Designing a minibinder for a Chloroflexota histidine triad nucleotide-binding protein

The surface that the binder covers on this target, a histidine triad nucleotide-binding protein from Chloroflexota, includes a largely hydrophobic patch around a short N-terminal helix and neighboring loops that offer hydrogen-bonding partners.

Target sequence: MTKTSCILCEVAHGRAPGKIHYEDNDIAVFDNVLDWAPIMILFVPKEHISQKQLWQNKDLFHKISTLAVDIGNDICPDGFRLLSNFGSDGLQTQDHAHLHLLGGKRLGFYLNF

Starting binder, 63 residues: SFFKKLGFTEEDIEAAKEFAREQGFTEEDISNTPILQSLAISYFMEKGDKEKAFLLYTNPAIQ

Predicted starting complex, target first:
Amino acid sequence: MTKTSCILCEVAHGRAPGKIHYEDNDIAVFDNVLDWAPIMILFVPKEHISQKQLWQNKDLFHKISTLAVDIGNDICPDGFRLLSNFGSDGLQTQDHAHLHLLGGKRLGFYLNF
Amino acid sequence: SFFKKLGFTEEDIEAAKEFAREQGFTEEDISNTPILQSLAISYFMEKGDKEKAFLLYTNPAIQ
Repeated sequence: MTKTSCILCEVAHGRAPGKIHYEDNDIAVFDNVLDWAPIMILFVPKEHISQKQLWQNKDLFHKISTLAVDIGNDICPDGFRLLSNFGSDGLQTQDHAHLHLLGGKRLGFYLNF
Repeated sequence: SFFKKLGFTEEDIEAAKEFAREQGFTEEDISNTPILQSLAISYFMEKGDKEKAFLLYTNPAIQ
């Protein structure tokens, strides 16, 4: 199921602009709009599902996480960070599930509290 | 501002901020340009204004 008011749905299905790095029937991988690191890409299930639904789907989450590590090792050989934001305190801004890959520079410590 | 450079009006910017507040984001969050950009994209997508949403999506915020 897709949702036309969801930017990630539209990019993942080629109905919005986005640079697609990888695509299959289940997953689209494309550039993040954020630029605080030289490499910022998103791993997005094509179906409009929540972060919880993705992380509870054994086969899909294994596929996405494995792909993210493989791509990360290839394009960020000195290291990278994988993360997902959950809920308001996690600063989740898009309901559609997505995994972030960040790299291409020394990323710094975690967060400033 | 980043939004003004792309041609967004004060009305557009304020509406996106109000949308962000309705979603539970703080004024500190809203003052963070990348956070507001992501929420503004969602606002314009919900409003059906894909031209503004796509403009934001293709123009990364400058830190």

At the start, the binder's fourth helix runs past target T93, Q94, S5 and I7. Its fifth helix covers target I7, E10, V11 and P17, and its C-terminal tail reaches target D35 and W36. All structures and effects on binding are computed, and none has been measured. Each design modifies the baseline, the best binder so far.

1. The binder is modified through M45→A, and its predicted affinity falls sharply. M45, in the fourth helix, rests against target S5 and I7. Alanine probably cannot span that distance, though the variant has no reliable bound model to inspect.

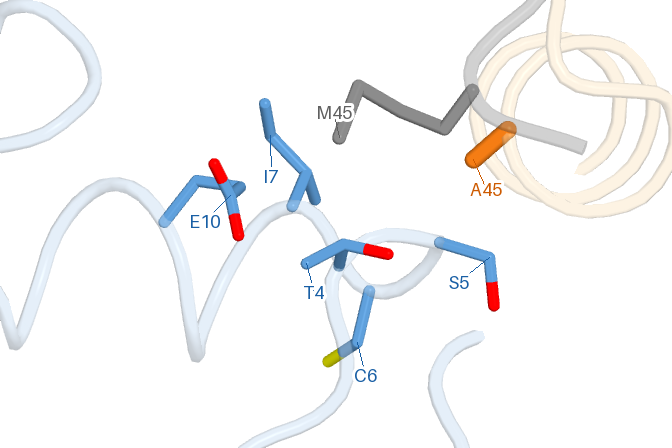
M45→A beside target S5, C6 and I7, with the old side chain gray, the new one orange and target residues blue. Each close-up shows one of several predicted models, with close polar atoms joined by dashes; the text follows the consensus of the predictions, so the two can differ.

2. The G24→E substitution is about neutral for predicted affinity. Either loop residue only grazes target S88, so the added charge appears to have little to act on. Binder Q63 loses contact with target W36 at no evident cost, and the baseline stays.

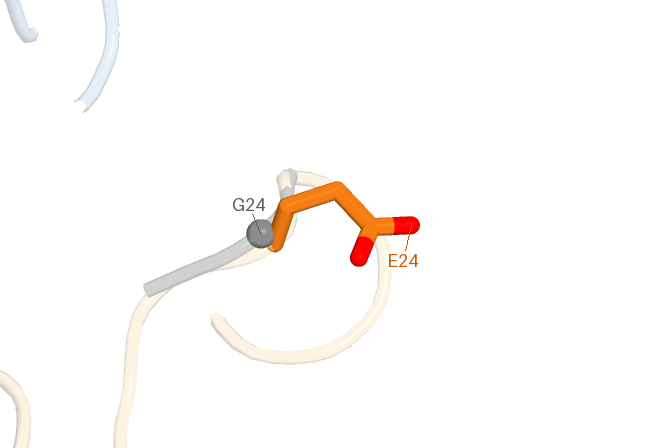
G24→E, with no target residue near enough to draw.

3. The F54→H/A61→R variant is predicted to bind less tightly than the baseline. F54, in the fifth helix, covers target I7, A16 and P17, whereas A61 in the tail hardly reaches target D35. No dependable complex emerges. A polar ring may suit the hydrophobic patch poorly, but arginine could also contribute.

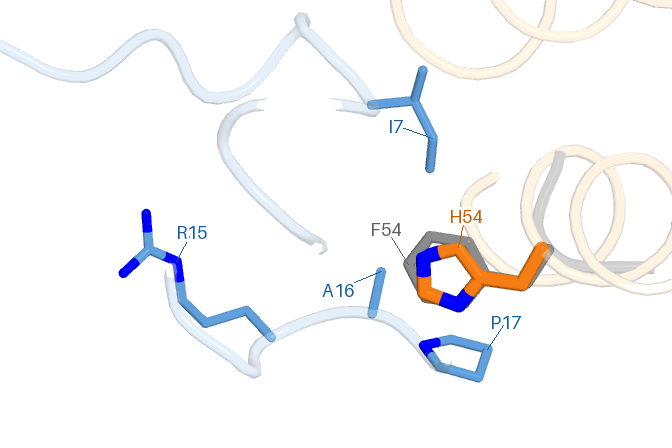
F54→H beside target I7, R15, A16 and P17.

4. The forecast for M45→E: a large affinity loss. The variant cannot be placed reliably on the target. Glutamate restores much of the length that alanine lacks, yet also fares badly, suggesting that methionine's nonpolar surface against target I7 matters.

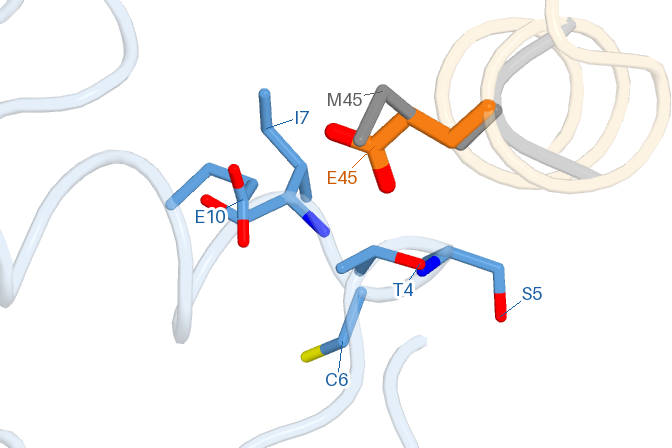
M45→E, laid onto the earlier design's pose, near target S5, I7 and E10.

5. With A61→G, predicted affinity holds steady. Alanine skims target D35, and glycine skims target V33 and D35, so the missing methyl group seems to contribute little. The baseline keeps alanine.

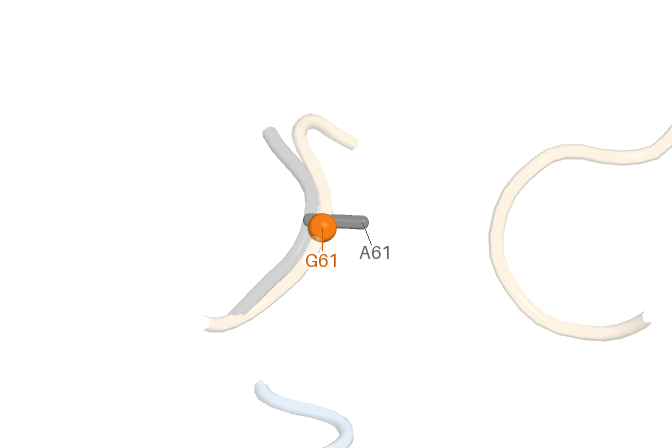
A61→G, with no target residue within drawing distance.

6. The P60→T substitution enhances predicted affinity and enters the baseline. Proline lies against target D35, while threonine only brushes target N32 and V33. Nearby, however, binder I62 gains a backbone hydrogen bond to target N32 and contacts with target L42 and Q94. Removing proline's ring plausibly lets the tail settle differently. This apparently outweighs three lost links: binder F25's contact with target T93, and hydrogen bonds from binder S38 to target Q94 and binder Y57 to the target D31 backbone.

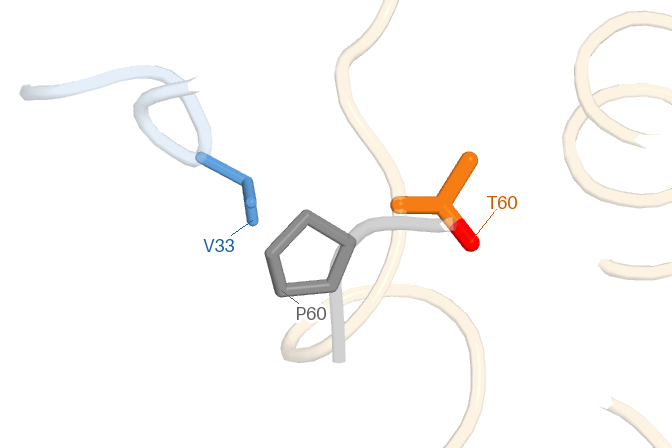
P60→T near target V33, with the old binder laid onto the new pose.

7. The Y57→F/T60→V variant is expected to bind far less tightly than the baseline. F57, in the fifth helix, keeps tyrosine's contacts with target I7 and V11 and adds target F30, while V60 stays as peripheral as threonine. Binder I35 gains contact with target L91, and binder E46 loses its packing against target S5. These modest shifts do not explain the drop.

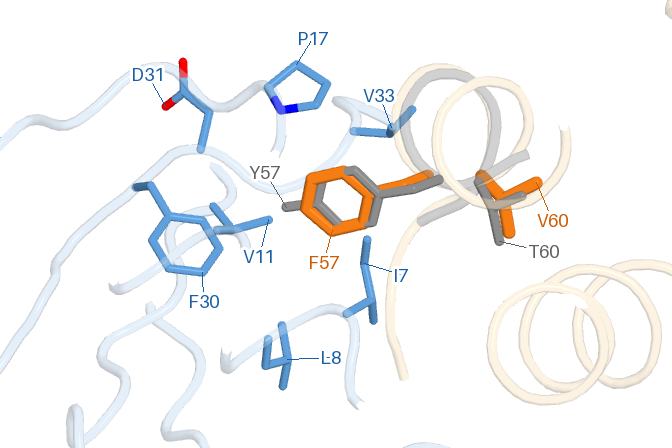
Y57→F/T60→V among target I7, V11, F30 and V33.

8. The forecast for Y57→E/A61→S: a steep loss of affinity. Y57 leans on target I7 and V11, while A61 makes only glancing contacts. The variant has no trustworthy bound arrangement. Putting a charge against hydrophobic residues is the likelier cause, although serine is not tested separately.

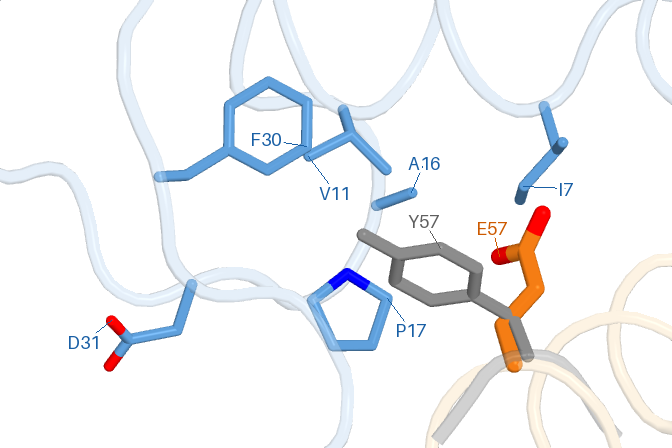
Y57→E, laid onto the earlier design's pose, near target I7, V11 and F30.

9. The binder is modified through M45→K/A61→G, and its computed affinity falls greatly. Baseline M45 covers target S5, C6 and I7, but the variant's placement is uncertain. Since A61→G is neutral on the earlier baseline, suspicion falls on lysine, whose charge may fit here no better than glutamate's.

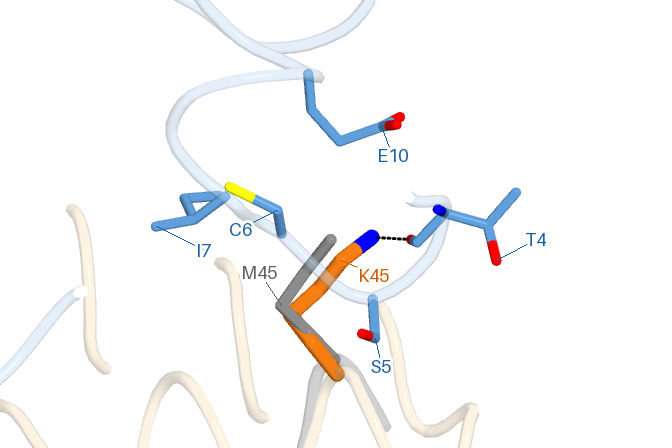
M45→K beside target S5, C6, I7 and E10.

10. The S38→N/A61→T substitutions enhance predicted affinity, and both are carried forward. N38, in the fourth helix, preserves serine's hydrogen bond to target T93 and backbone bond to target Q94. Where alanine only grazes the surface, T61 hydrogen-bonds to the target V33 backbone and nestles against target D35 and W36. Binder E46 and I62 each lose some packing. Threonine's combination of hydroxyl and methyl groups could explain the gain, but neither substitution is isolated.

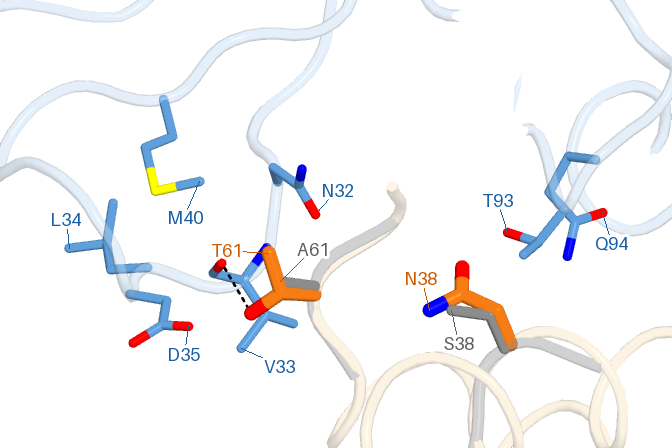
S38→N/A61→T with target V33, D35, T93 and Q94.

11. The Y57→F/Q63→L variant is predicted to bind more tightly and becomes the baseline. F57 retains contact with target I7 and V11. L63, like glutamine, lies against target W36, while its backbone hydrogen bonds shift from target N85 and H100 to H98 and H100. Leucine may suit the indole ring better, though the credit cannot be divided. Phenylalanine's acceptability here suggests that valine, or the pairing, is the problem in design 7.

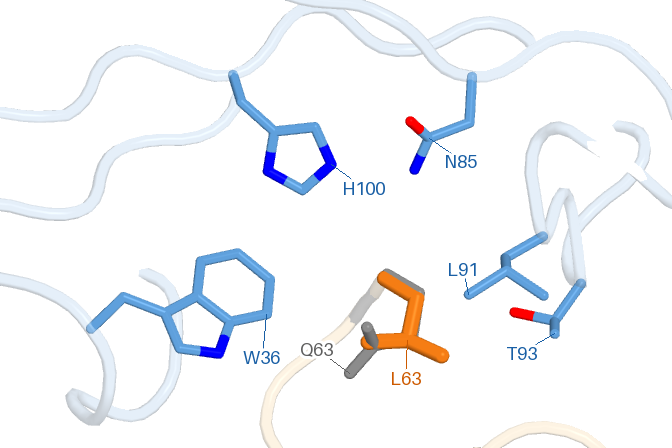
Q63→L near target W36, N85 and H100.

12. The forecast for S42→A/F57→I: much weaker binding. Alanine removes the hydrogen bond between the fourth helix's S42 and target Q94. I57 touches target I7 and P17 but gives up V11, and binder L63 loses its backbone bond to target H100. The missing hydroxyl, the missing ring or both may be responsible.

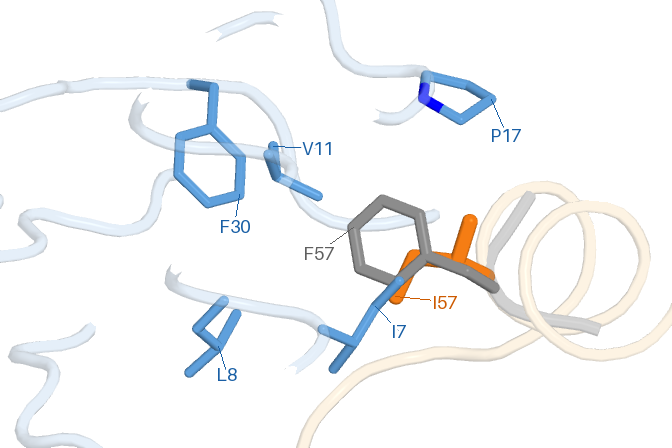
F57→I among target I7, V11, P17 and F30.

13. With I62→V, modeled affinity holds steady, and the baseline keeps isoleucine. Valine, also β-branched, preserves the backbone bond to target N32 and the contact with target L42. Binder L63 again loses its bond to target H100, so that loss alone is unlikely to explain design 12.

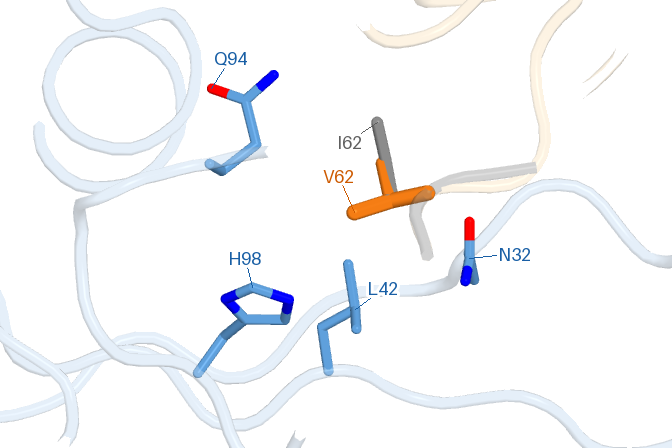
I62→V near target N32, L42, Q94 and H98.

14. The K50→N/T61→W substitutions greatly reduce predicted affinity. Asparagine abolishes the fifth helix's salt bridge to target E10. Tryptophan meets target W36 and M40 but lacks threonine's bond to the target V33 backbone, and binder L63 comes away from target W36. Minor gains elsewhere in the tail apparently cannot offset these losses, whose separate costs are unknown.

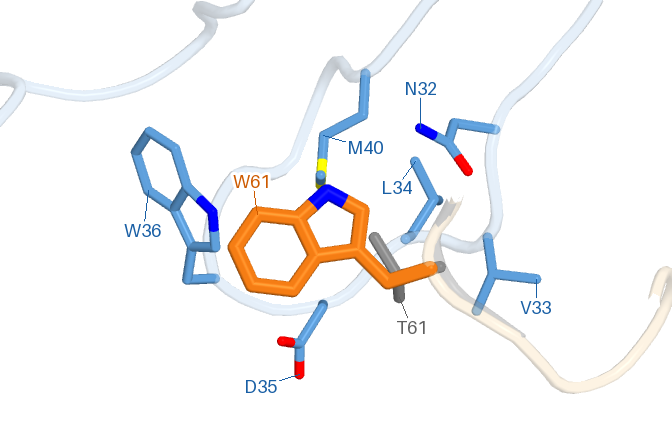
T61→W beside target V33, D35, W36 and M40.

15. The L39→F/E46→M variant is expected to bind less tightly than the baseline. Both sites lie in the fourth helix. F39 contacts target T93 as leucine does, while methionine cannot reproduce glutamate's hydrogen bond to target S5. Binder F25 gains contact with target S88, and binder L63 loses its bond to target H100. The missing bond to S5 is a plausible cause, though phenylalanine's bulk may matter too.

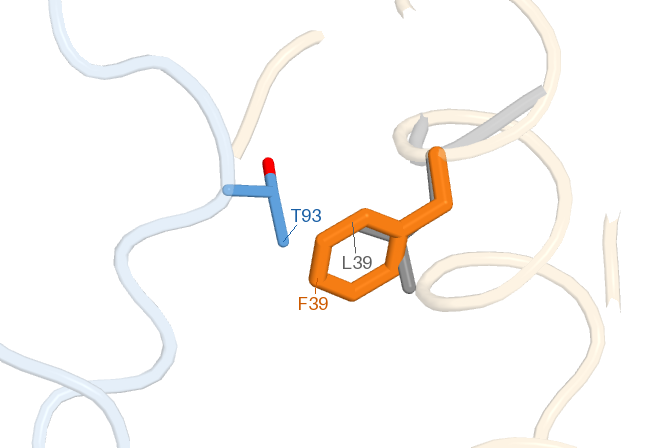
L39→F beside target T93.

16. The forecast for N38→L/T61→L: a large affinity loss. L38 still touches target T93, and L61 meets target W36 and M40. However, the hydrogen bonds from these positions to target T93, Q94 and V33 disappear, as does binder S42's bond to target Q94. Hydrophobic contact seems a poor replacement for this polar network.

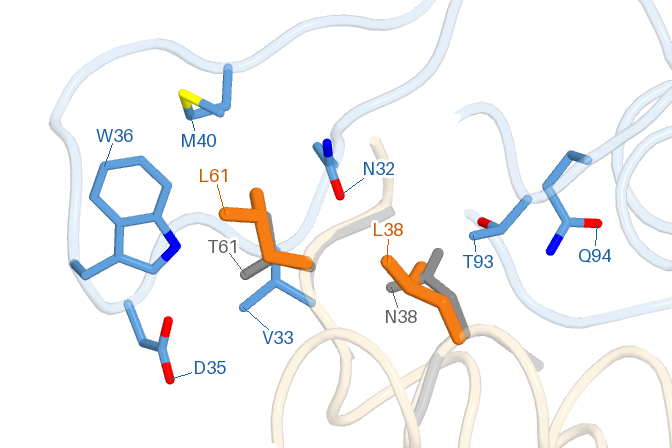
N38→L/T61→L with target V33, W36, M40, T93 and Q94.

17. The binder is modified through T60→P/I62→L, and its predicted affinity falls steeply. Proline meets target L34, but L62 only skims target M40, abandoning isoleucine's links to target N32 and L42. Binder T61 loses its hold on target V33 and D35, and binder N38 its bond to target T93. This agrees with proline constraining the tail, as inferred in design 6, although leucine's different branching may contribute.

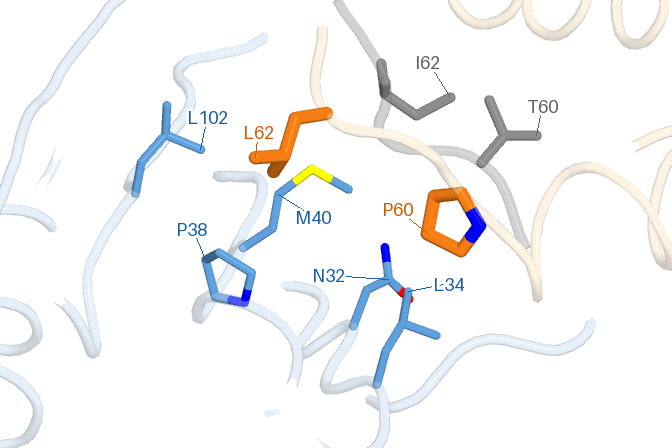
T60→P/I62→L near target N32, L34 and M40, with the old binder laid onto the new pose.

The best binder overall is design 11, which carries S38→N/Y57→F/P60→T/A61→T/Q63→L. It is predicted to bind far better than the start, and its interface is modeled with confidence.

Final sequence: SFFKKLGFTEEDIEAAKEFAREQGFTEEDISNTPILQNLAISYFMEKGDKEKAFLLFTNTTIL

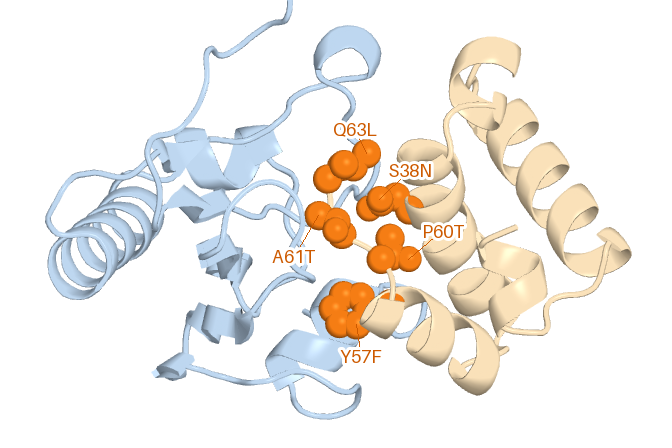
The final complex, with the target pale blue, the binder pale orange and side chains that differ from the start as orange spheres.

Against this target, the predictions favor hydrophobic cover around target I7, supplied by binder I41, M45, F54 and an aromatic ring at 57, with binder L39 and T58 resting on target T93 and P17 respectively. They also favor polar partners alongside it: binder N38 and S42 for target T93 and Q94, binder E46 for target S5, and binder K50 for target E10.

In the binder's tail, they favor threonine at 60 and 61, isoleucine or valine at 62, and leucine at 63, an arrangement that lets the backbone hydrogen-bond to the target. They argue against shortening or charging binder position 45 and against proline at 60. Less directly, since the evidence comes from paired substitutions, they disfavor polar replacements at 54 and 57, valine at 60, bulky residues at 61, and giving up side-chain hydrogen bonds or the salt bridge.